A minibinder on the strands of a PepSY-like domain

The surface this binder covers is a set of beta strands and adjoining loops, where hydrophobic side chains lie among acidic ones. It belongs to a beta-lactamase-inhibitor-like PepSY-like domain-containing protein from a Saprospiraceae bacterium. Every complex described here is modelled, and every outcome is a prediction rather than a measurement.

Target sequence: MINMNSFVKVLSITCFTFITFFSCSKDDGSLFKDCLLPWEDLETISQAEIPKEIVDFTYKTYPETDTLLAAVINFCNNEKRLYIQTEGTPNYDFLLYDSCGILIGKGKEESSSEIVSLLIKSIKEGIGNQAEVYDSFIINFENGTKQYVAEIYFLGDSNRYLFDKDGKIICKLF

Starting binder, 67 residues: MSAGQYLRMRGRLSKAKFAARELVKGMSLEERKEAIEEIKELVRDMFSPEMLEEFYEFLEELLREAQ

Structure prediction before any mutation:
Amino acid sequence: MINMNSFVKVLSITCFTFITFFSCSKDDGSLFKDCLLPWEDLETISQAEIPKEIVDFTYKTYPETDTLLAAVINFCNNEKRLYIQTEGTPNYDFLLYDSCGILIGKGKEESSSEIVSLLIKSIKEGIGNQAEVYDSFIINFENGTKQYVAEIYFLGDSNRYLFDKDGKIICKLF
Amino acid sequence: MSAGQYLRMRGRLSKAKFAARELVKGMSLEERKEAIEEIKELVRDMFSPEMLEEFYEFLEELLREAQ
């Protein structure tokens, strides 16, 4: 594993500090300046505004998708994520990027009775007995952890909730 | 419409297209015409006018594929 401090030191040695300073004016590998997403929460983002690296990776990962949809979402801990959703497939999937543009997870739509069974007790206890499960998703995070998302209809409202690996509600997403 | 609602509705539109294609798979042109008219009635109130127009154009493409 190459330490970023070691990389910076090598650049300083090889480029003269003055020249390296001007030549390295761009962000240090971050797709977003200062690791800040430039869009508002839940603002839809046109494909033309998304960094090419992210667009290209999305189509490489999901070659059958027609288009992609993007927005900034808040995860439960006030952490903003760039959410990229596929469109034009039998199920849709999504990618999650952090505010530096690093991929942190992939969501896959999964409408199995096993997932509904895992989540339903927590939904009935935490939301209400009349709650209905619509679309559900498995998120596989790059660090190897797993979570779930489900769209829940309750009392005329439809919202997506995040669940931990054991099916316990963490928070409402959007 | 909020961005979250828009994203969810786009997902539903995508699923509706897939479901319609699977339903008419293997049908003759005349059978597709009949099924597609039923589908149009079922979804009339499920989408915004813009998304409904997009879905109807997709249904016309399914008819063209049968020819």

The binder lays its first helix across the strands. Its A3 and L7 rest against target L42 and Y83, respectively, while its R8, R10, R12 and K15 form salt bridges with target carboxylates. Each trial is made from, and compared with, the best design so far, called the reference.

The first trial, G11Y, is expected to enhance affinity greatly. The glycine only grazes target Q85 and Y92, whereas the tyrosine lies against target Y92, D135 and F137 and hydrogen bonds to E109. Its ring probably fills vacant space while bringing a hydroxyl to an acidic partner. Binder R12 also gains a salt bridge to target D135, although binder L7 leaves target Y83. G11Y is carried forward.

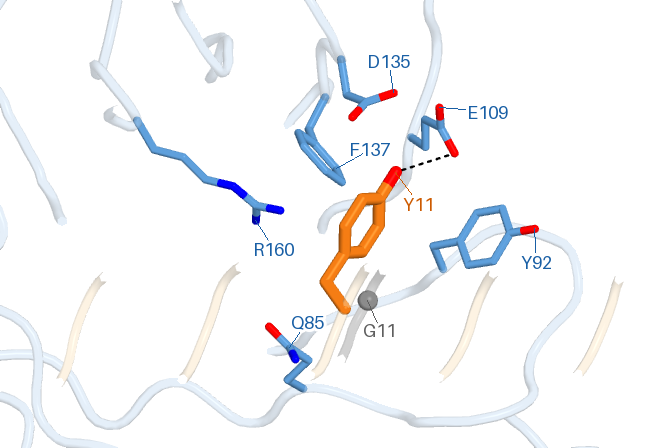
G11Y near target Y92, E109, D135 and F137, with the old side chain gray, the new one orange and target residues blue. Each close-up shows one of several predicted models, with close polar atoms joined by dashes; some don't hold up in repeat predictions, and the text doesn't count them.

With R8K/R10Y/S14F, computed binding goes down sharply. In the reference, binder R8 and S14 hydrogen bond to the target backbone, and binder R10 pairs with target E87. The mutations shorten one side chain and replace two polar ones with bulky rings, but the variant cannot be placed reliably and no single change can be blamed.

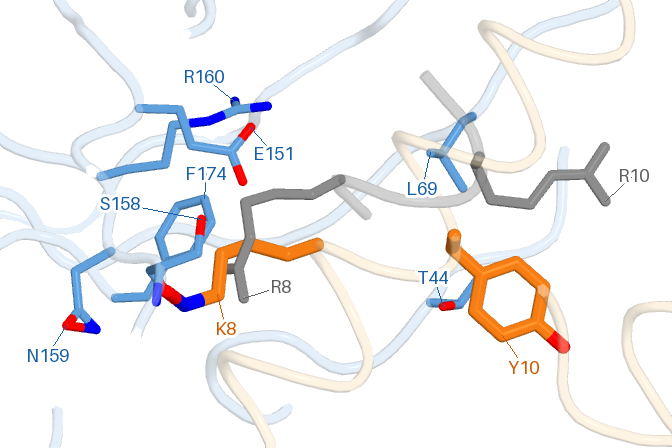
R8K and R10Y with target L69, E151, S158, R160 and F174.

R8K alone is predicted to be harmful. Lysine keeps the arginine's contacts with target E151, R160 and F174 and its bond to the S158 backbone, but loses the bond to the F174 backbone. That loss may explain the decline in this setting, and the reference keeps arginine.

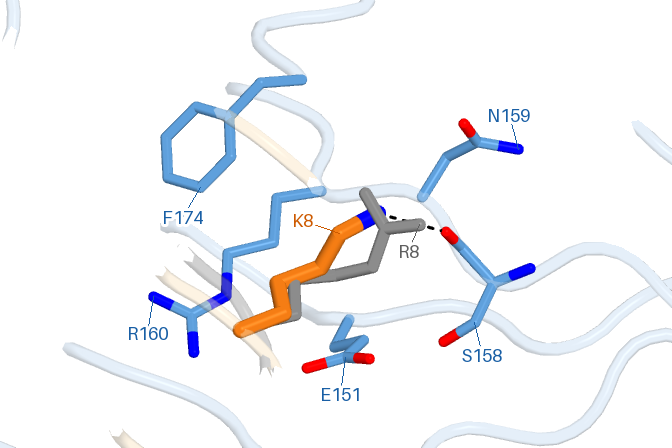
R8K beside target E151, S158, R160 and F174.

K15E makes the design far less likely to bind, by the model. The lysine lies on target Y92 and bridges to E109 and D135. The variant has no dependable pose, but a glutamate facing these carboxylates would presumably turn attraction into repulsion.

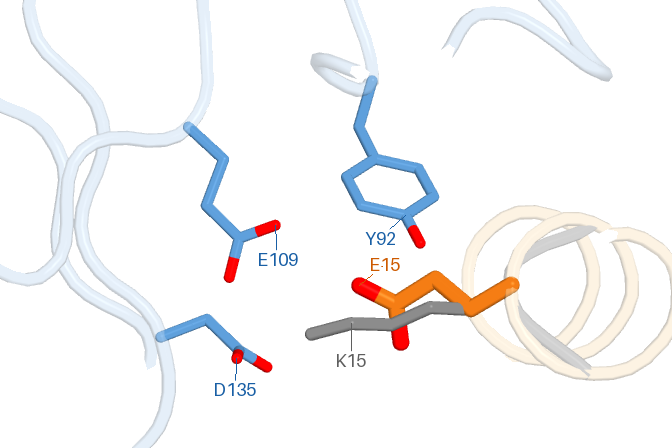
K15E laid onto the earlier design's pose, near target Y92, E109 and D135.

The modelled interface improves with A3Y. Alanine touches only target L42, while tyrosine extends to E43, T44 and A71 as well and hydrogen bonds to the A70 backbone. Broader packing and a directional bond plausibly secure this end of the helix. A3Y joins G11Y in the reference.

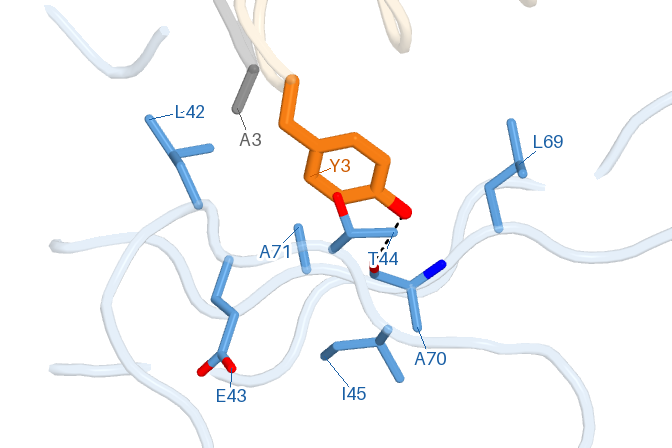
A3Y among target L42, E43, T44, A70 and A71.

L7Y/R10K/R12E is expected to reduce affinity severely. Binder L7 normally sits against target L69 and F174, while binder R10 and R12 pair with target E87 and E151. Added bulk, shorter reach and reversed charge could each contribute, and no trustworthy complex emerges to distinguish them.

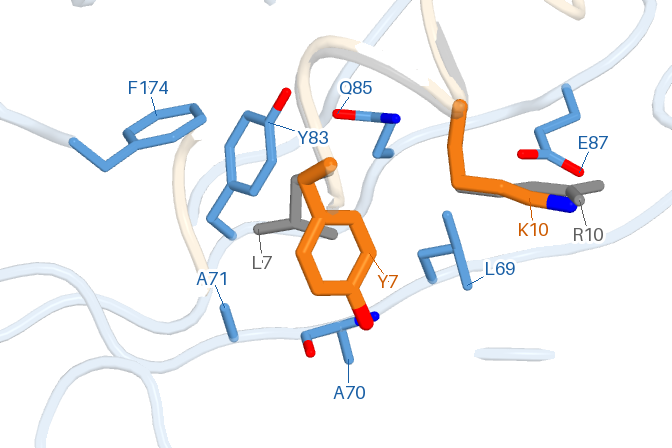
L7Y and R10K laid onto the earlier design's pose, with target L69, Y83, E87 and F174.

Computed binding falls steeply with R10N. Arginine stretches along target L69 and forms a salt bridge with E87. The variant's placement is uncertain, but a short, neutral asparagine seems poorly suited to either role.

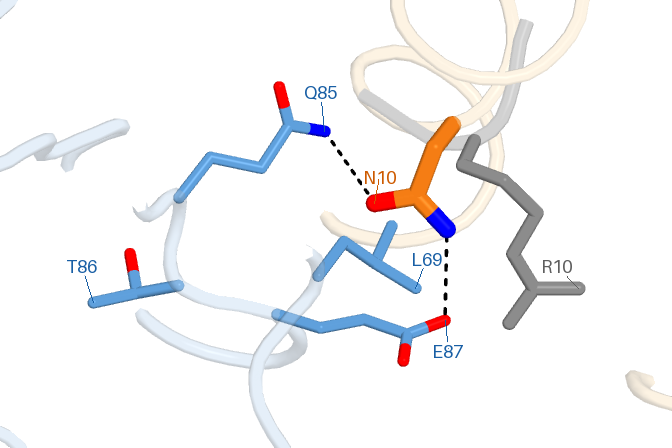
R10N near target L69, Q85 and E87.

G4I is predicted to be very harmful. Isoleucine presses against target L42 and F174, which glycine scarcely reaches. Yet binder Y6, L7 and K8's predecessor, R8, lose contact with target L69, F174 and E151, respectively, and R8 comes close to the like charge of target R160. The branched side chain may keep the helix from seating properly.

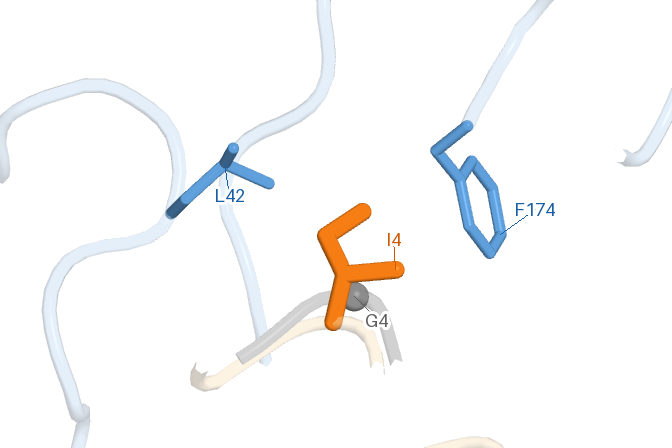
G4I beside target L42 and F174.

On its own, L7Y leaves the design much less likely to bind in the model. Leucine fits against target L69 and F174, with its backbone bonded to Q85. No reliable arrangement is found for tyrosine, which may be too large for this hydrophobic space.

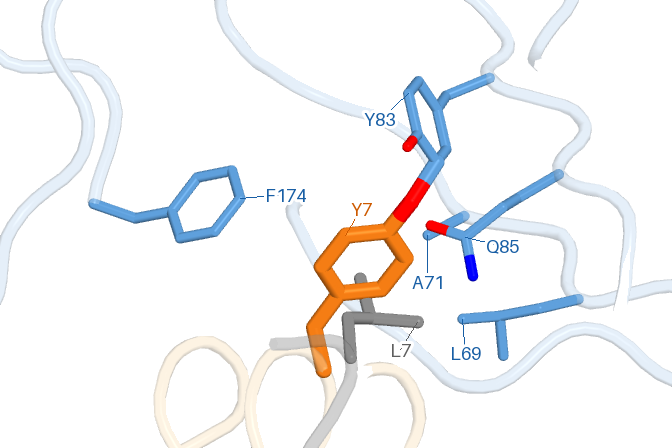
L7Y among target L69, A71, Y83, Q85 and F174.

With R8K/S48P/F58K, computed binding goes up. This time the lysine keeps both backbone bonds, to target S158 and F174, although it packs less widely than arginine. Binder Y11 gains a hydrogen bond to target D135, while binder F18 leaves target P90. Binder positions 48, in a loop, and 58, in the third helix, make no lasting target contact before or after. Since R8K alone was unfavorable earlier, its effect may depend on these mutations or on A3Y, but the contacts do not settle the cause. All three mutations enter the reference.

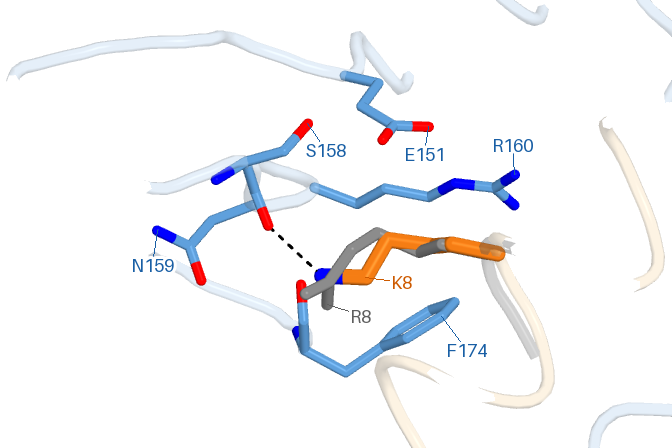
R8K with target E151, S158, N159, R160 and F174.

The modelled interface deteriorates markedly with Y3F. Phenylalanine keeps target L42 and A71 and reaches F174, but loses E43, T44 and the bond to the A70 backbone. The binder shifts, breaking its hydrogen bonds to target Q85 and S158. Only a hydroxyl has been removed, which suggests that this group helps position the whole helix.

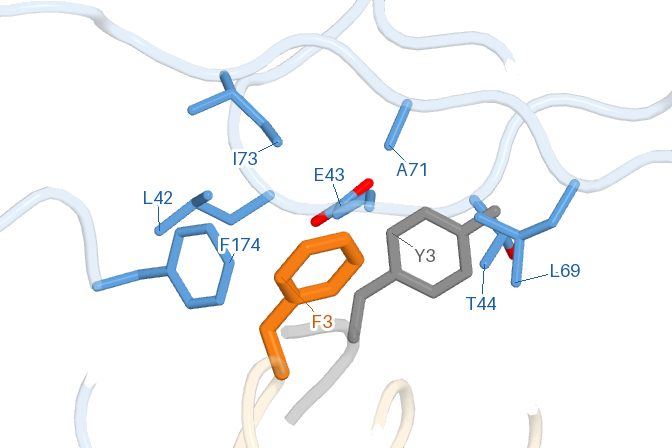
Y3F near target L42, E43, T44, A71 and F174.

L7N/K8P/K15N is expected to reduce affinity greatly, and yields no credible pose. The mutations remove the leucine lying on target L69, Y83 and F174, the lysine bonded to the target backbone, and the charge facing target E109 and D135. Proline may also distort the helix, but these effects cannot be separated.

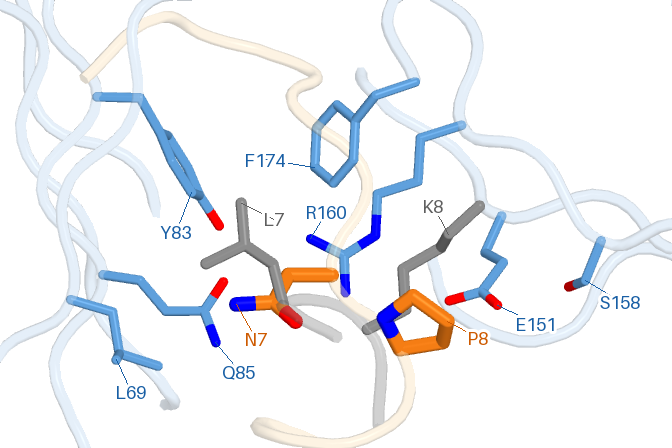
K8P and L7N laid onto the earlier design's pose, near target L69, Y83, E151 and F174.

Y6P sends computed binding far down. The tyrosine only brushes target L69, and the proline meets E43 in a shifted complex where binder Y3 loses target L42, E43 and T44. Proline lacks a backbone amide hydrogen and restricts the chain, so it probably disturbs the start of the helix.

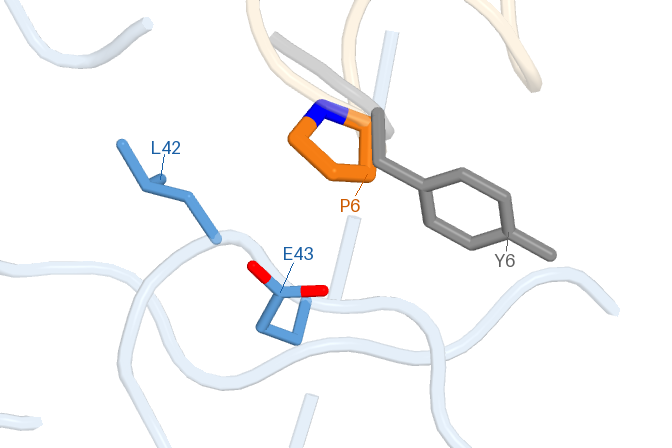
Y6P with the old binder laid onto the new pose, beside target L42 and E43.

Y3W/G4S/R10I is predicted to be strongly harmful. It removes the hydroxyl bonded to target A70, adds a side chain near target L42 and F174, and takes away the charge paired with target E87. With no secure placement for the variant, each mutation's share is unknown.

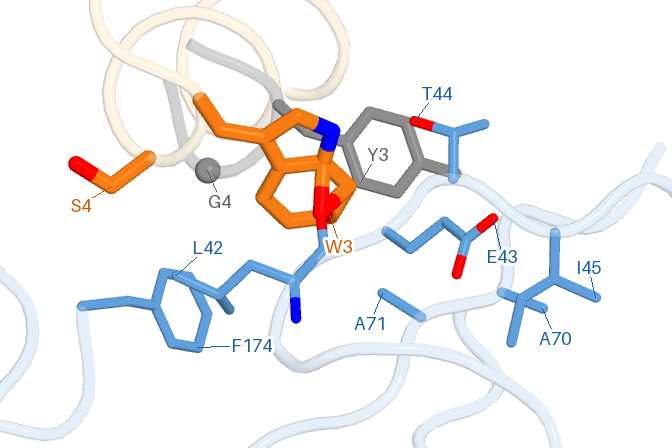
Y3W and G4S with target L42, T44, A70, A71 and F174.

By the model, Y11D/R12K/F18Y is far less likely to bind. Aspartate finds target Q85 and R160 but gives up the tyrosine's contacts with E109, D135 and F137. Binder K12 loses the arginine's links to target E151 and S158. Binder Y18 settles on target G88, T89 and P90, where phenylalanine merely skimmed Y92. These new contacts come in a displaced pose that breaks the bond from binder Y3 to target A70, and apparently do not repay the losses.

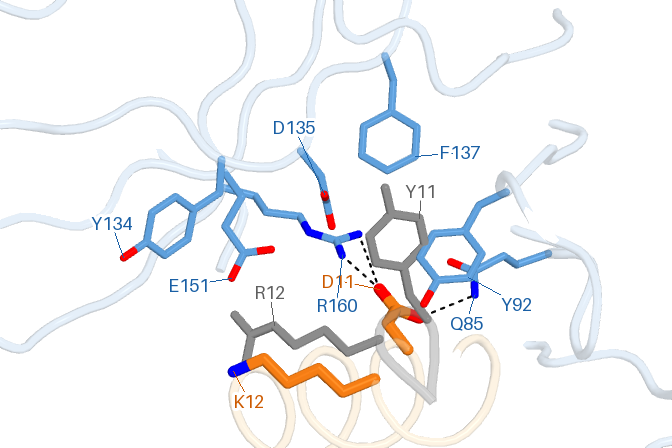
Y11D and R12K among target Q85, Y92, D135, F137, E151 and R160.

Y3W alone makes the modelled interface deteriorate badly. Like phenylalanine, tryptophan keeps target L42 and A71 but loses E43, T44 and the A70 bond. It reaches target I73 and F174 as the binder moves and its bonds to Q85 and S158 break. A larger ring seems no substitute for the tyrosine hydroxyl.

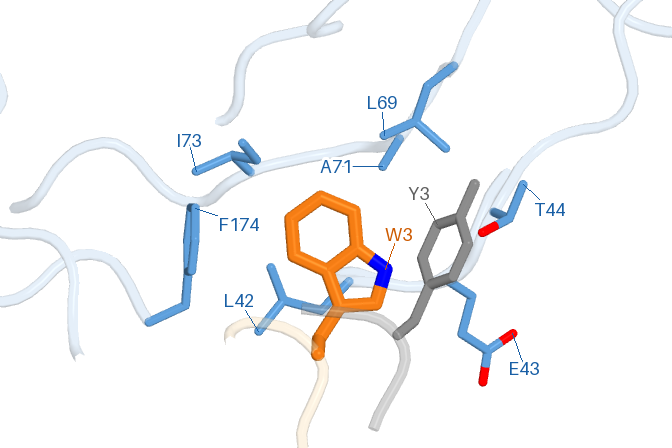
Y3W near target L42, A71, I73 and F174.

G4V/K8R/K15E is expected to reduce affinity substantially. In a rearranged complex, valine meets target E151, S158, N159 and F174, where glycine made little contact. Arginine pairs with target E151 without the lysine's backbone bonds, and glutamate forfeits the bridges to target E109 and D135. The result agrees with the G4I and K15E trials, though it isolates no cause.

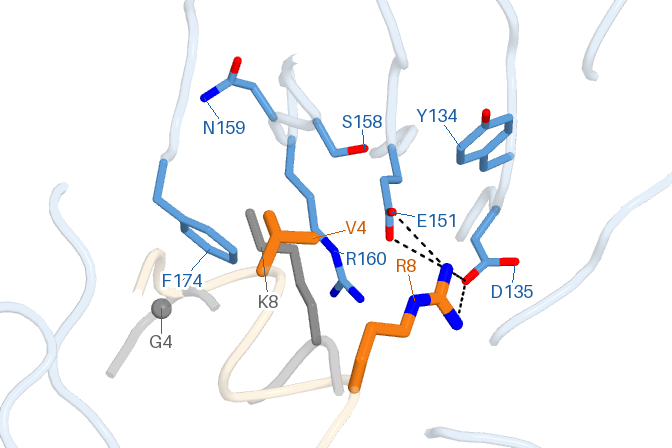
K8R and G4V with target E151, S158, N159, R160 and F174.

The best design overall carries A3Y/R8K/G11Y/S48P/F58K. Its interface is modelled with confidence, and it is predicted to bind far better than the starting binder.

Final binder: MSYGQYLKMRYRLSKAKFAARELVKGMSLEERKEAIEEIKELVRDMFPPEMLEEFYEKLEELLREAQ

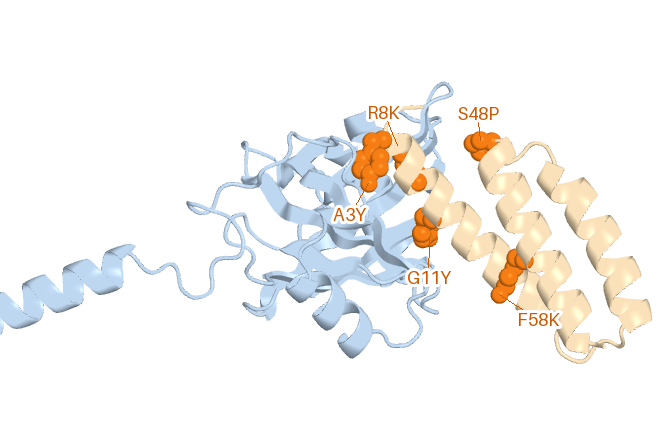
The final complex, with the target pale blue, the binder pale orange and side chains that differ from the start as orange spheres.

For this target, the predictions favor a helix anchored by two tyrosines that both pack and hydrogen bond: binder Y3 to the target A70 backbone, and binder Y11 to target E109 and D135. Between them, they favor glycine at position 4 and leucine at 7, against target L69, Y83 and F174. Positive side chains complement the acidic surface, with binder R10 facing target E87, R12 facing E151, and K15 facing E109 and D135. Binder position 8 suits a basic residue able to bond to the backbone of target S158 and F174, with the choice of lysine or arginine apparently depending on context. Binder S14 adds a bond to the target G88 backbone, though its value is not tested alone.

The predictions disfavor bulk at binder positions 4 and 7, phenylalanine or tryptophan at 3, proline within the contact helix, and loss of the positive side chains at 10 and 15. Extra contacts offer little predicted benefit when they displace the helix from its existing hydrogen bonds.